# Tuning a nanobody against an SRPBCC domain protein

The target was an SRPBCC domain-containing protein from Dikarya, a major group of fungi. Its binding site was largely hydrophobic, assembled from helices, strands and loops, and included a short polar stretch of serines.

Target sequence: MAPKIRSEIEISRPPAEVRSVFFDFSRYPEWHTGFNIAGHKGPETTKGDKLSVNAGGFKFSPTVLANSTEEFRWIGSIPYIFEGEHYFRFEESKQTPGGTTFINGEDFAGLLSFLYGPTWSSGKQTLNMFQAFNESLKKRVEGA

Starting nanobody (VHH): EVQLVESGGGLVQAGGSLRLSCVASGITLSDHLLAWYRQPPGNERDWVATIALDIKLYADSVKGRFTVSRDNAKNTLYLQMNSLEPEDTATYYCWDFDSFIWGQGTLVTVSS

A model of the two together, with the target as the first chain:
Amino acid sequence: MAPKIRSEIEISRPPAEVRSVFFDFSRYPEWHTGFNIAGHKGPETTKGDKLSVNAGGFKFSPTVLANSTEEFRWIGSIPYIFEGEHYFRFEESKQTPGGTTFINGEDFAGLLSFLYGPTWSSGKQTLNMFQAFNESLKKRVEGA
Amino acid sequence: EVQLVESGGGLVQAGGSLRLSCVASGITLSDHLLAWYRQPPGNERDWVATIALDIKLYADSVKGRFTVSRDNAKNTLYLQMNSLEPEDTATYYCWDFDSFIWGQGTLVTVSS
């Protein structure tokens, strides 16, 4: 079974506000360490665009698969090792009135993708990185 | 402190061999997804080889010439480089996908 990693966080601001902060890629260094996106078009980024992403000092160039009001999704790969579809969702919260359920996850495929399962060190660290990003985003949106 | 330290680089003639080492401290590498990357002068880092468990994968440009291996007792990742060519000139880095740590790099210069 191909591994999936999923994290979520409740943010007490509407999805449009969360999206606005999320797509302001150039300001990420103001609120989060170790995840940077050089977007070609910011919120106008569209299917087929290539991004330049730096995750913890590791650079890769994912291709955007979707950018709707609810979901931003890309596919990145490390040749011969794995592919990952990374998605971010901005859903109206059913738990926090007027807020957002922010979802940050990845679907893995490829030869070595099994190492991103929940019992493997790689998978656990990836989940931790997603959760850290989610917390930073929440703090930025709610308190900034 | 968690560190990866590469060594074994240097100047070598085309056709020669070098063995690179990457020693870890502060973490145990035995079940990690590990890789060698290289950064040619003025270029981005390119993937060279990966080891996970007993699975070894290589970039097409180095297949048959380079061998990646791991010594768990020494907490060390190796890259044996044979039949070196001038285009192999680069700074070589080890990378740990589990901890998201790069080493500082070791320079390999292959002269013609």

Residues are numbered sequentially along each chain, without an antibody numbering scheme. Every structure and effect described here came from computational prediction, and none was measured.

In the starting design, the nanobody's W95 and F97 in CDR3 joined framework residues Y37 and W102 around the target's F58. CDR2 lay against the target's Y80, I81, L111, L112, F114 and W120. Each trial mutated the best design so far, called the current lead, and was judged against it.

## Trial 1: L33->K and D98->N

Combining L33->K in CDR1 with D98->N in CDR3 was predicted to be severely damaging. L33 had rested against the target's I81 and L115, while D98 had hydrogen-bonded to the target's S121 and S122. The variant could not be placed reliably on the target. Burying a lysine among hydrophobic side chains is usually costly, but the trial did not separate the mutations, and both were dropped.

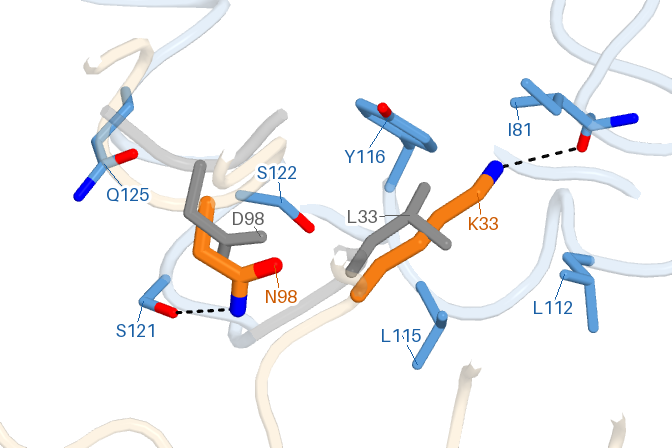
L33->K and D98->N near I81, L115, S121 and S122, with old side chains in gray, new ones in orange and these target residues in blue. These views use one predicted model apiece and draw its polar contacts as dashes; some don't hold up in repeat predictions, and the text doesn't count them.

## Trial 2: L29->I

The CDR1 mutation L29->I was predicted to be tolerated, leaving binding essentially unchanged. Neither leucine nor isoleucine made lasting contact with the target, which probably explains the indifference. The starting design remained the current lead.

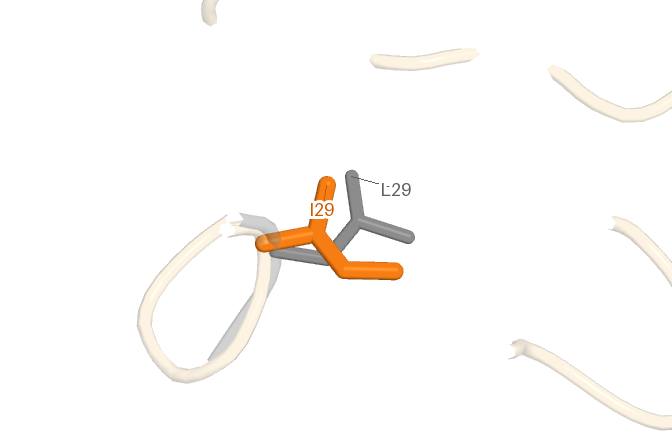
L29->I, with no target residue close enough to be drawn.

## Trial 3: L57->Y

With L57->Y in CDR2, predicted binding was weaker. Leucine had nestled against the target's Y80 and L111, and the tyrosine variant yielded no dependable binding geometry. A longer, rigid ring may have fitted that space poorly. L57 stayed.

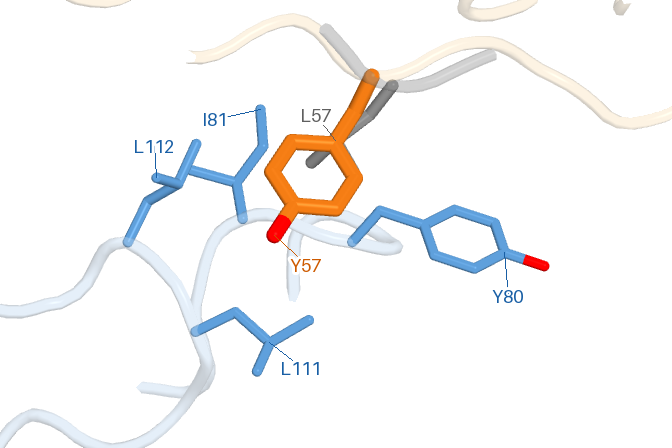
L57->Y beside the target's Y80, I81, L111 and L112.

## Trial 4: T50->Y and F100->T

Computed binding went down sharply when T50->Y in CDR2 was paired with F100->T in CDR3. T50 had touched the target's I81, and F100 had covered the target's A55, G56 and M129. The new complex was too uncertain to interpret. Crowding by tyrosine, loss of the phenylalanine ring or both could have been responsible, and neither mutation was kept.

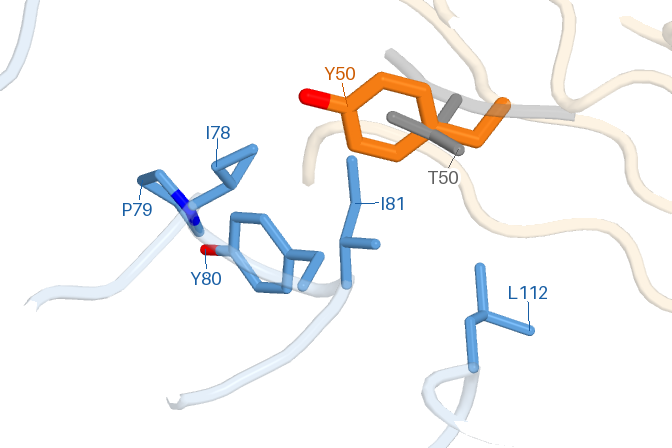
T50->Y near the target's I78, Y80, I81 and L112.

## Trial 5: F100->S

On its own, F100->S was predicted to diminish binding greatly, and it was discarded. Without the ring that had lain over the target's A55, G56 and M129, the nanobody had no well-defined placement. Alanine and glycine leave a shallow surface that a flat ring can cover, and a small, polar serine probably could not do the same job.

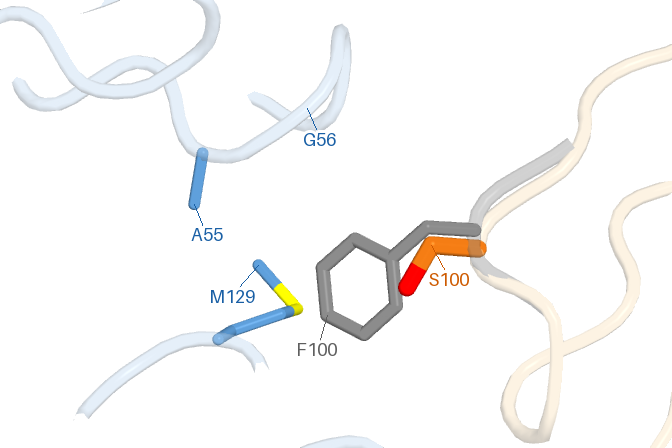
F100->S laid onto the earlier design's pose, with the target's A55, G56 and M129.

## Trial 6: D98->S

The mutation D98->S was predicted to boost binding substantially. Serine still sat against the target's S121 and S122 and kept a hydrogen bond to S122, although aspartate's bonds to S121 and the S122 backbone disappeared. Meanwhile, the nanobody's D31 in CDR1 gained contact with the target's W120 and hydrogen-bonded to the side chain and backbone of S121. The nanobody's L57 lost touch with the target's Y80.

A compact, neutral hydroxyl may have suited the serine stretch while letting the negatively charged D31 approach. This variant became the current lead.

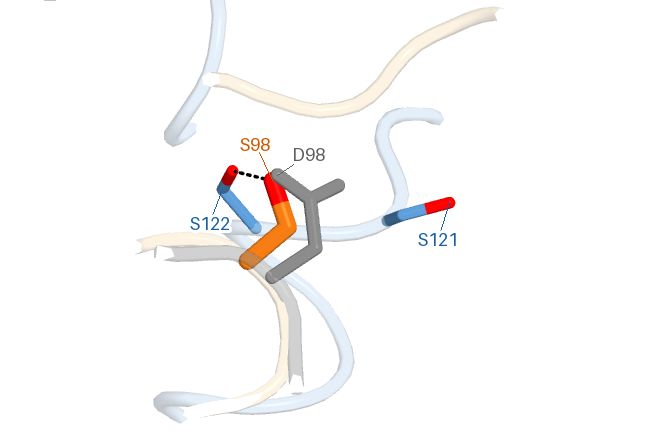
D98->S next to the target's S121 and S122.

## Trial 7: D31->F

A nanobody carrying D31->F was predicted to bind worse than the current lead. Phenylalanine preserved the contact with the target's W120, but its ring could not accept the hydrogen bonds that aspartate had made with the target's S121. Those polar interactions seemed more valuable than extra hydrophobic surface, and D31 was retained.

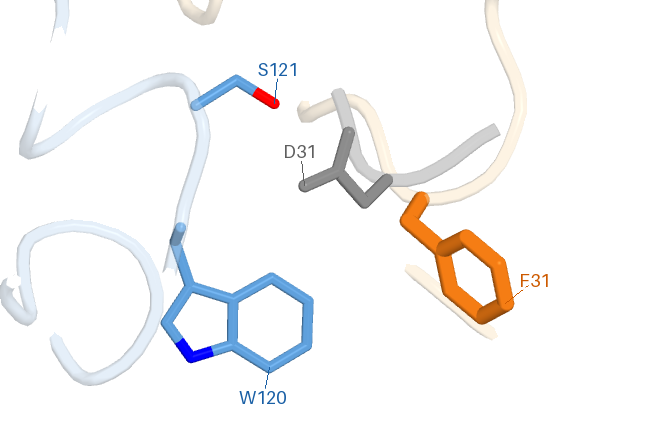
D31->F alongside the target's W120 and S121.

## Trial 8: I55->L

Computed binding went down with I55->L in CDR2. Isoleucine had reached both L112 and F114 on the target, whereas leucine reached only L112. The side chains are isomers, so the position of the branch probably determined whether the patch could be spanned. The current lead kept I55.

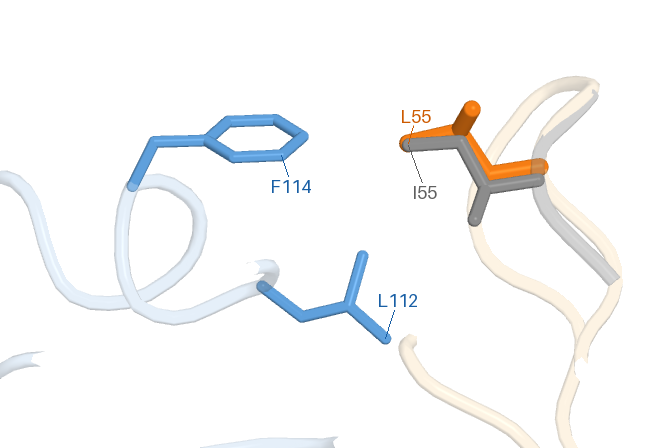
I55->L with the target's L112 and F114.

## Trial 9: W95->V

Predicted binding was much weaker after W95->V in CDR3. Valine still touched the target's F58, as tryptophan had, but the nanobody's W47 and F100 lost their respective contacts with the target's I81 and A55. The broad indole may have both covered F58 and braced the surrounding interface. The mutation was set aside.

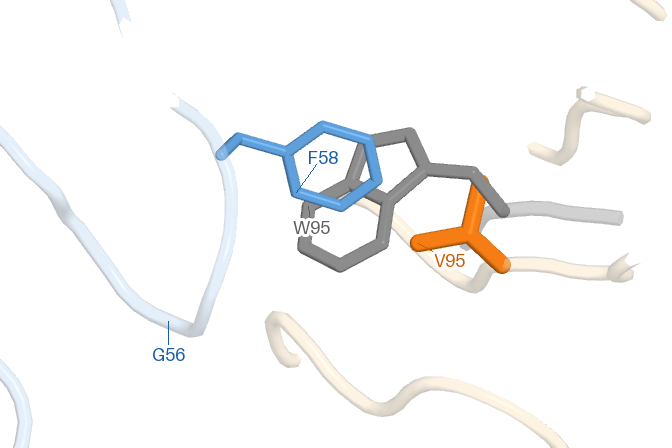
W95->V near the target's G56 and F58.

## Trial 10: S98->P and F100->L

Together, S98->P and F100->L were predicted to be highly damaging. S98 had hydrogen-bonded to the target's S122, and F100 had covered the target's A55, G56 and M129, but no trustworthy arrangement emerged for their replacements. Proline removes the hydroxyl and constrains the loop, while leucine lacks a flat aromatic face. Either could have hurt, and neither was carried forward.

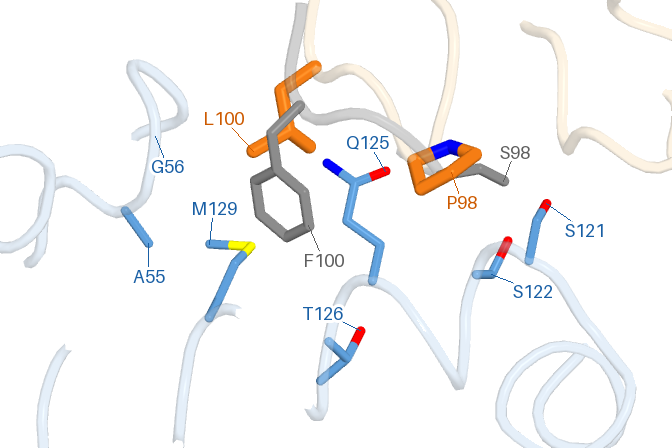
S98->P and F100->L with target residues including A55, G56, S121, S122 and M129.

## Trial 11: F97->I

The CDR3 mutation F97->I was predicted to diminish binding. Phenylalanine had pressed against the target's F58 and I78, while isoleucine only grazed I78, I81 and Y116. The nanobody's H32 and W95 picked up contacts with the target's S121 and I78, respectively, but its L33, W47 and I55 lost theirs with the target's F82, I81 and F114. The smaller side chain apparently left a gap that rearrangement could not make up for, so F97 remained.

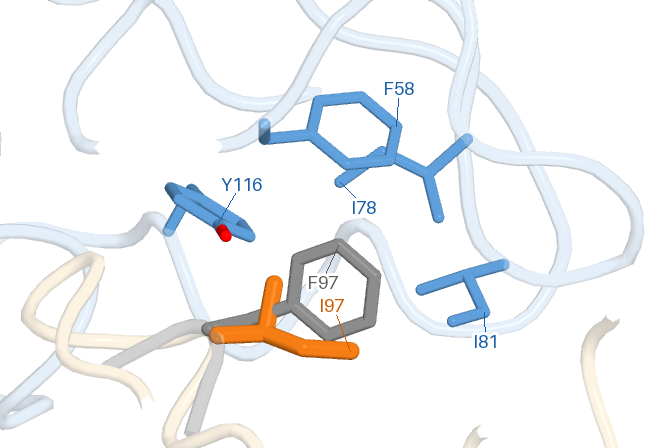
F97->I among the target's F58, I78, I81 and Y116.

## Trial 12: W95->I

With W95->I, the nanobody was predicted to bind far worse. Isoleucine maintained contact with the target's F58, and the nanobody's F97 and F100 newly reached the target's I81 and F58, respectively. However, framework residue W102 lost its hydrogen bond to the backbone of the target's G57, and the nanobody's L33 and W47 parted from the target's F82 and I81.

As with valine, merely touching F58 seemed an inadequate substitute for tryptophan's size and shape. W95 was kept.

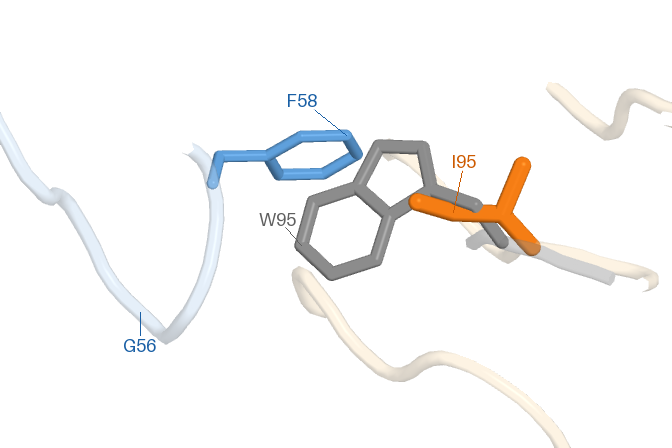
W95->I beside the target's G56 and F58.

## Trial 13: L33->H and F100->L

Pairing L33->H with F100->L sent computed binding steeply down. In the current lead, L33 lay against the target's I81, F82 and L115, and F100 against the target's A55, G56 and M129. The variant's position on the target was unresolved. Polar histidine may have been a poor match for its hydrophobic neighbours, though the loss of phenylalanine could also account for the result. Both mutations were dropped.

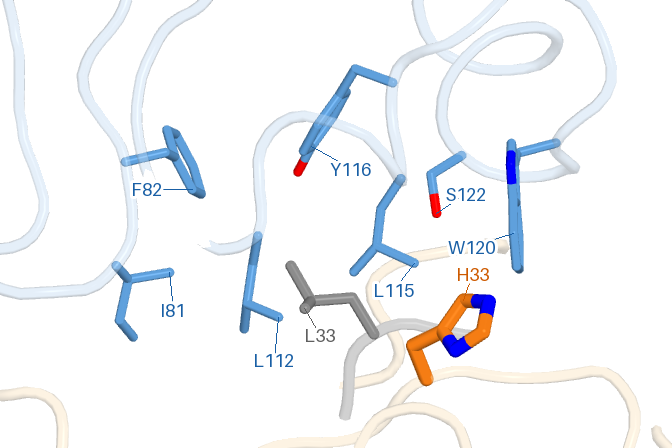
L33->H with target residues including I81, F82, L115 and Y116.

## Trial 14: L33->F and F100->Y

The combination of L33->F and F100->Y was predicted to be damaging. F33 kept leucine's contacts and added the target's L112 and Y116, while Y100 kept phenylalanine's and added the target's Q125. Elsewhere, the nanobody's D31 lost its contact with the target's W120 and its bond to the S121 backbone, and the nanobody's S98 switched its hydrogen bond from S122 to S121.

Added bulk at either position may have disturbed the polar network enough to outweigh the broader packing. The current lead was unchanged.

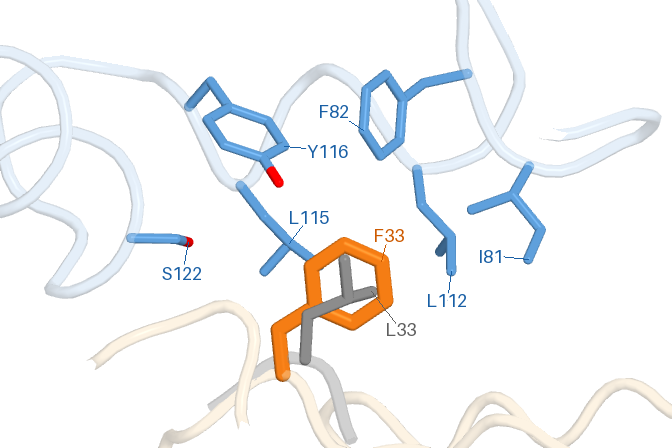
L33->F amid the target's I81, F82, L112, L115, Y116 and S122.

## Trial 15: L33->I and S98->T

Predicted binding was stronger with L33->I and S98->T. I33 stayed against the target's L115, giving up I81 and F82 in exchange for Y116. T98 preserved serine's contacts with the target's S121 and S122, including the hydrogen bond to S122. The nanobody's D31, L53 and L57 gained packing against the target's S121, L115 and Y80, respectively, while its W47 lost contact with the target's I81.

Both new side chains branch close to the backbone, which may have steadied a snug fit, but neither can be credited alone. The pair became part of the current lead.

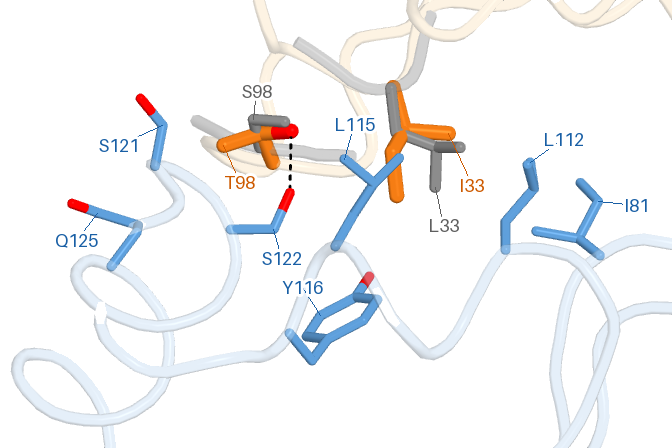
L33->I and S98->T near the target's I81, L115, Y116, S121 and S122.

## Trial 16: L53->S and I55->V

In CDR2, L53->S together with I55->V was predicted to diminish binding. L53 had lain against the target's F114, L115 and W120, whereas serine only brushed F114. V55 held on to the target's L112 but lost F114. The nanobody's A52, L57 and F100 also lost their respective contacts with the target's L112, L111 and F58. Shortening these side chains probably loosened the hydrophobic packing, although their separate effects were unknown. Neither was adopted.

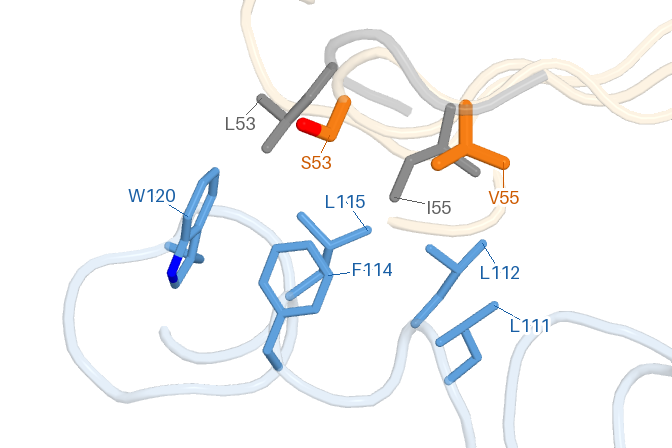
L53->S and I55->V facing the target's L111, L112, F114, L115 and W120.

## The resulting design: L33->I and D98->T

The best design overall came from trial 15 and was predicted to bind far better than the starting nanobody, with a confidently modelled interface. It carried L33->I and D98->T, the latter reached by way of serine.

Final sequence: EVQLVESGGGLVQAGGSLRLSCVASGITLSDHILAWYRQPPGNERDWVATIALDIKLYADSVKGRFTVSRDNAKNTLYLQMNSLEPEDTATYYCWDFTSFIWGQGTLVTVSS

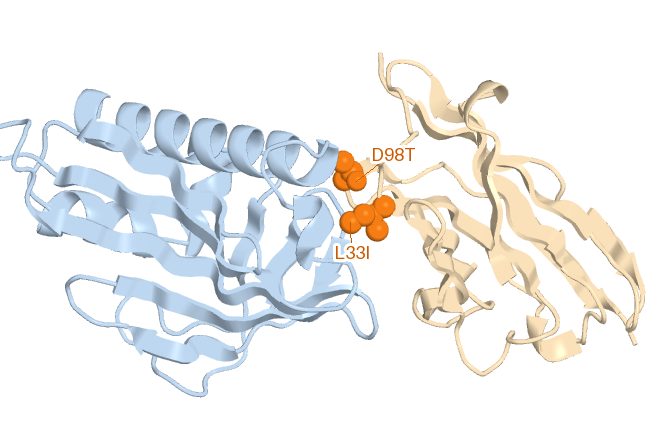
The whole final complex, with the target in pale blue, the nanobody in pale orange and the side chains that differ from the start as orange spheres.

## What this target wanted from a binder

The predictions favored large aromatics in CDR3: W95 against the target's F58, F97 against its F58, I78 and I81, and F100 against its A55, F58 and M129. Smaller replacements weakened predicted binding at each position, most severely at 95 and 100.

Facing the target's S121 and S122, they favored a small, neutral hydroxyl at nanobody position 98, either serine or threonine, alongside a hydrogen-bonding aspartate at 31. Along the target's hydrophobic stretch from L111 to Y116, the preferred nanobody residues were aliphatic: isoleucine or leucine at 33, leucine at 53 and 57, and isoleucine at 55.

The predictions argued against shrinking the CDR3 aromatics, leaving aspartate at nanobody position 98, or introducing aromatic rings at 31 or 57. Lysine, histidine and phenylalanine at 33 and serine at 53 also looked risky, though each was tried only alongside another mutation. Overall, the predictions favored closely fitted hydrophobic packing that left the hydrogen bonds to the target's serines intact.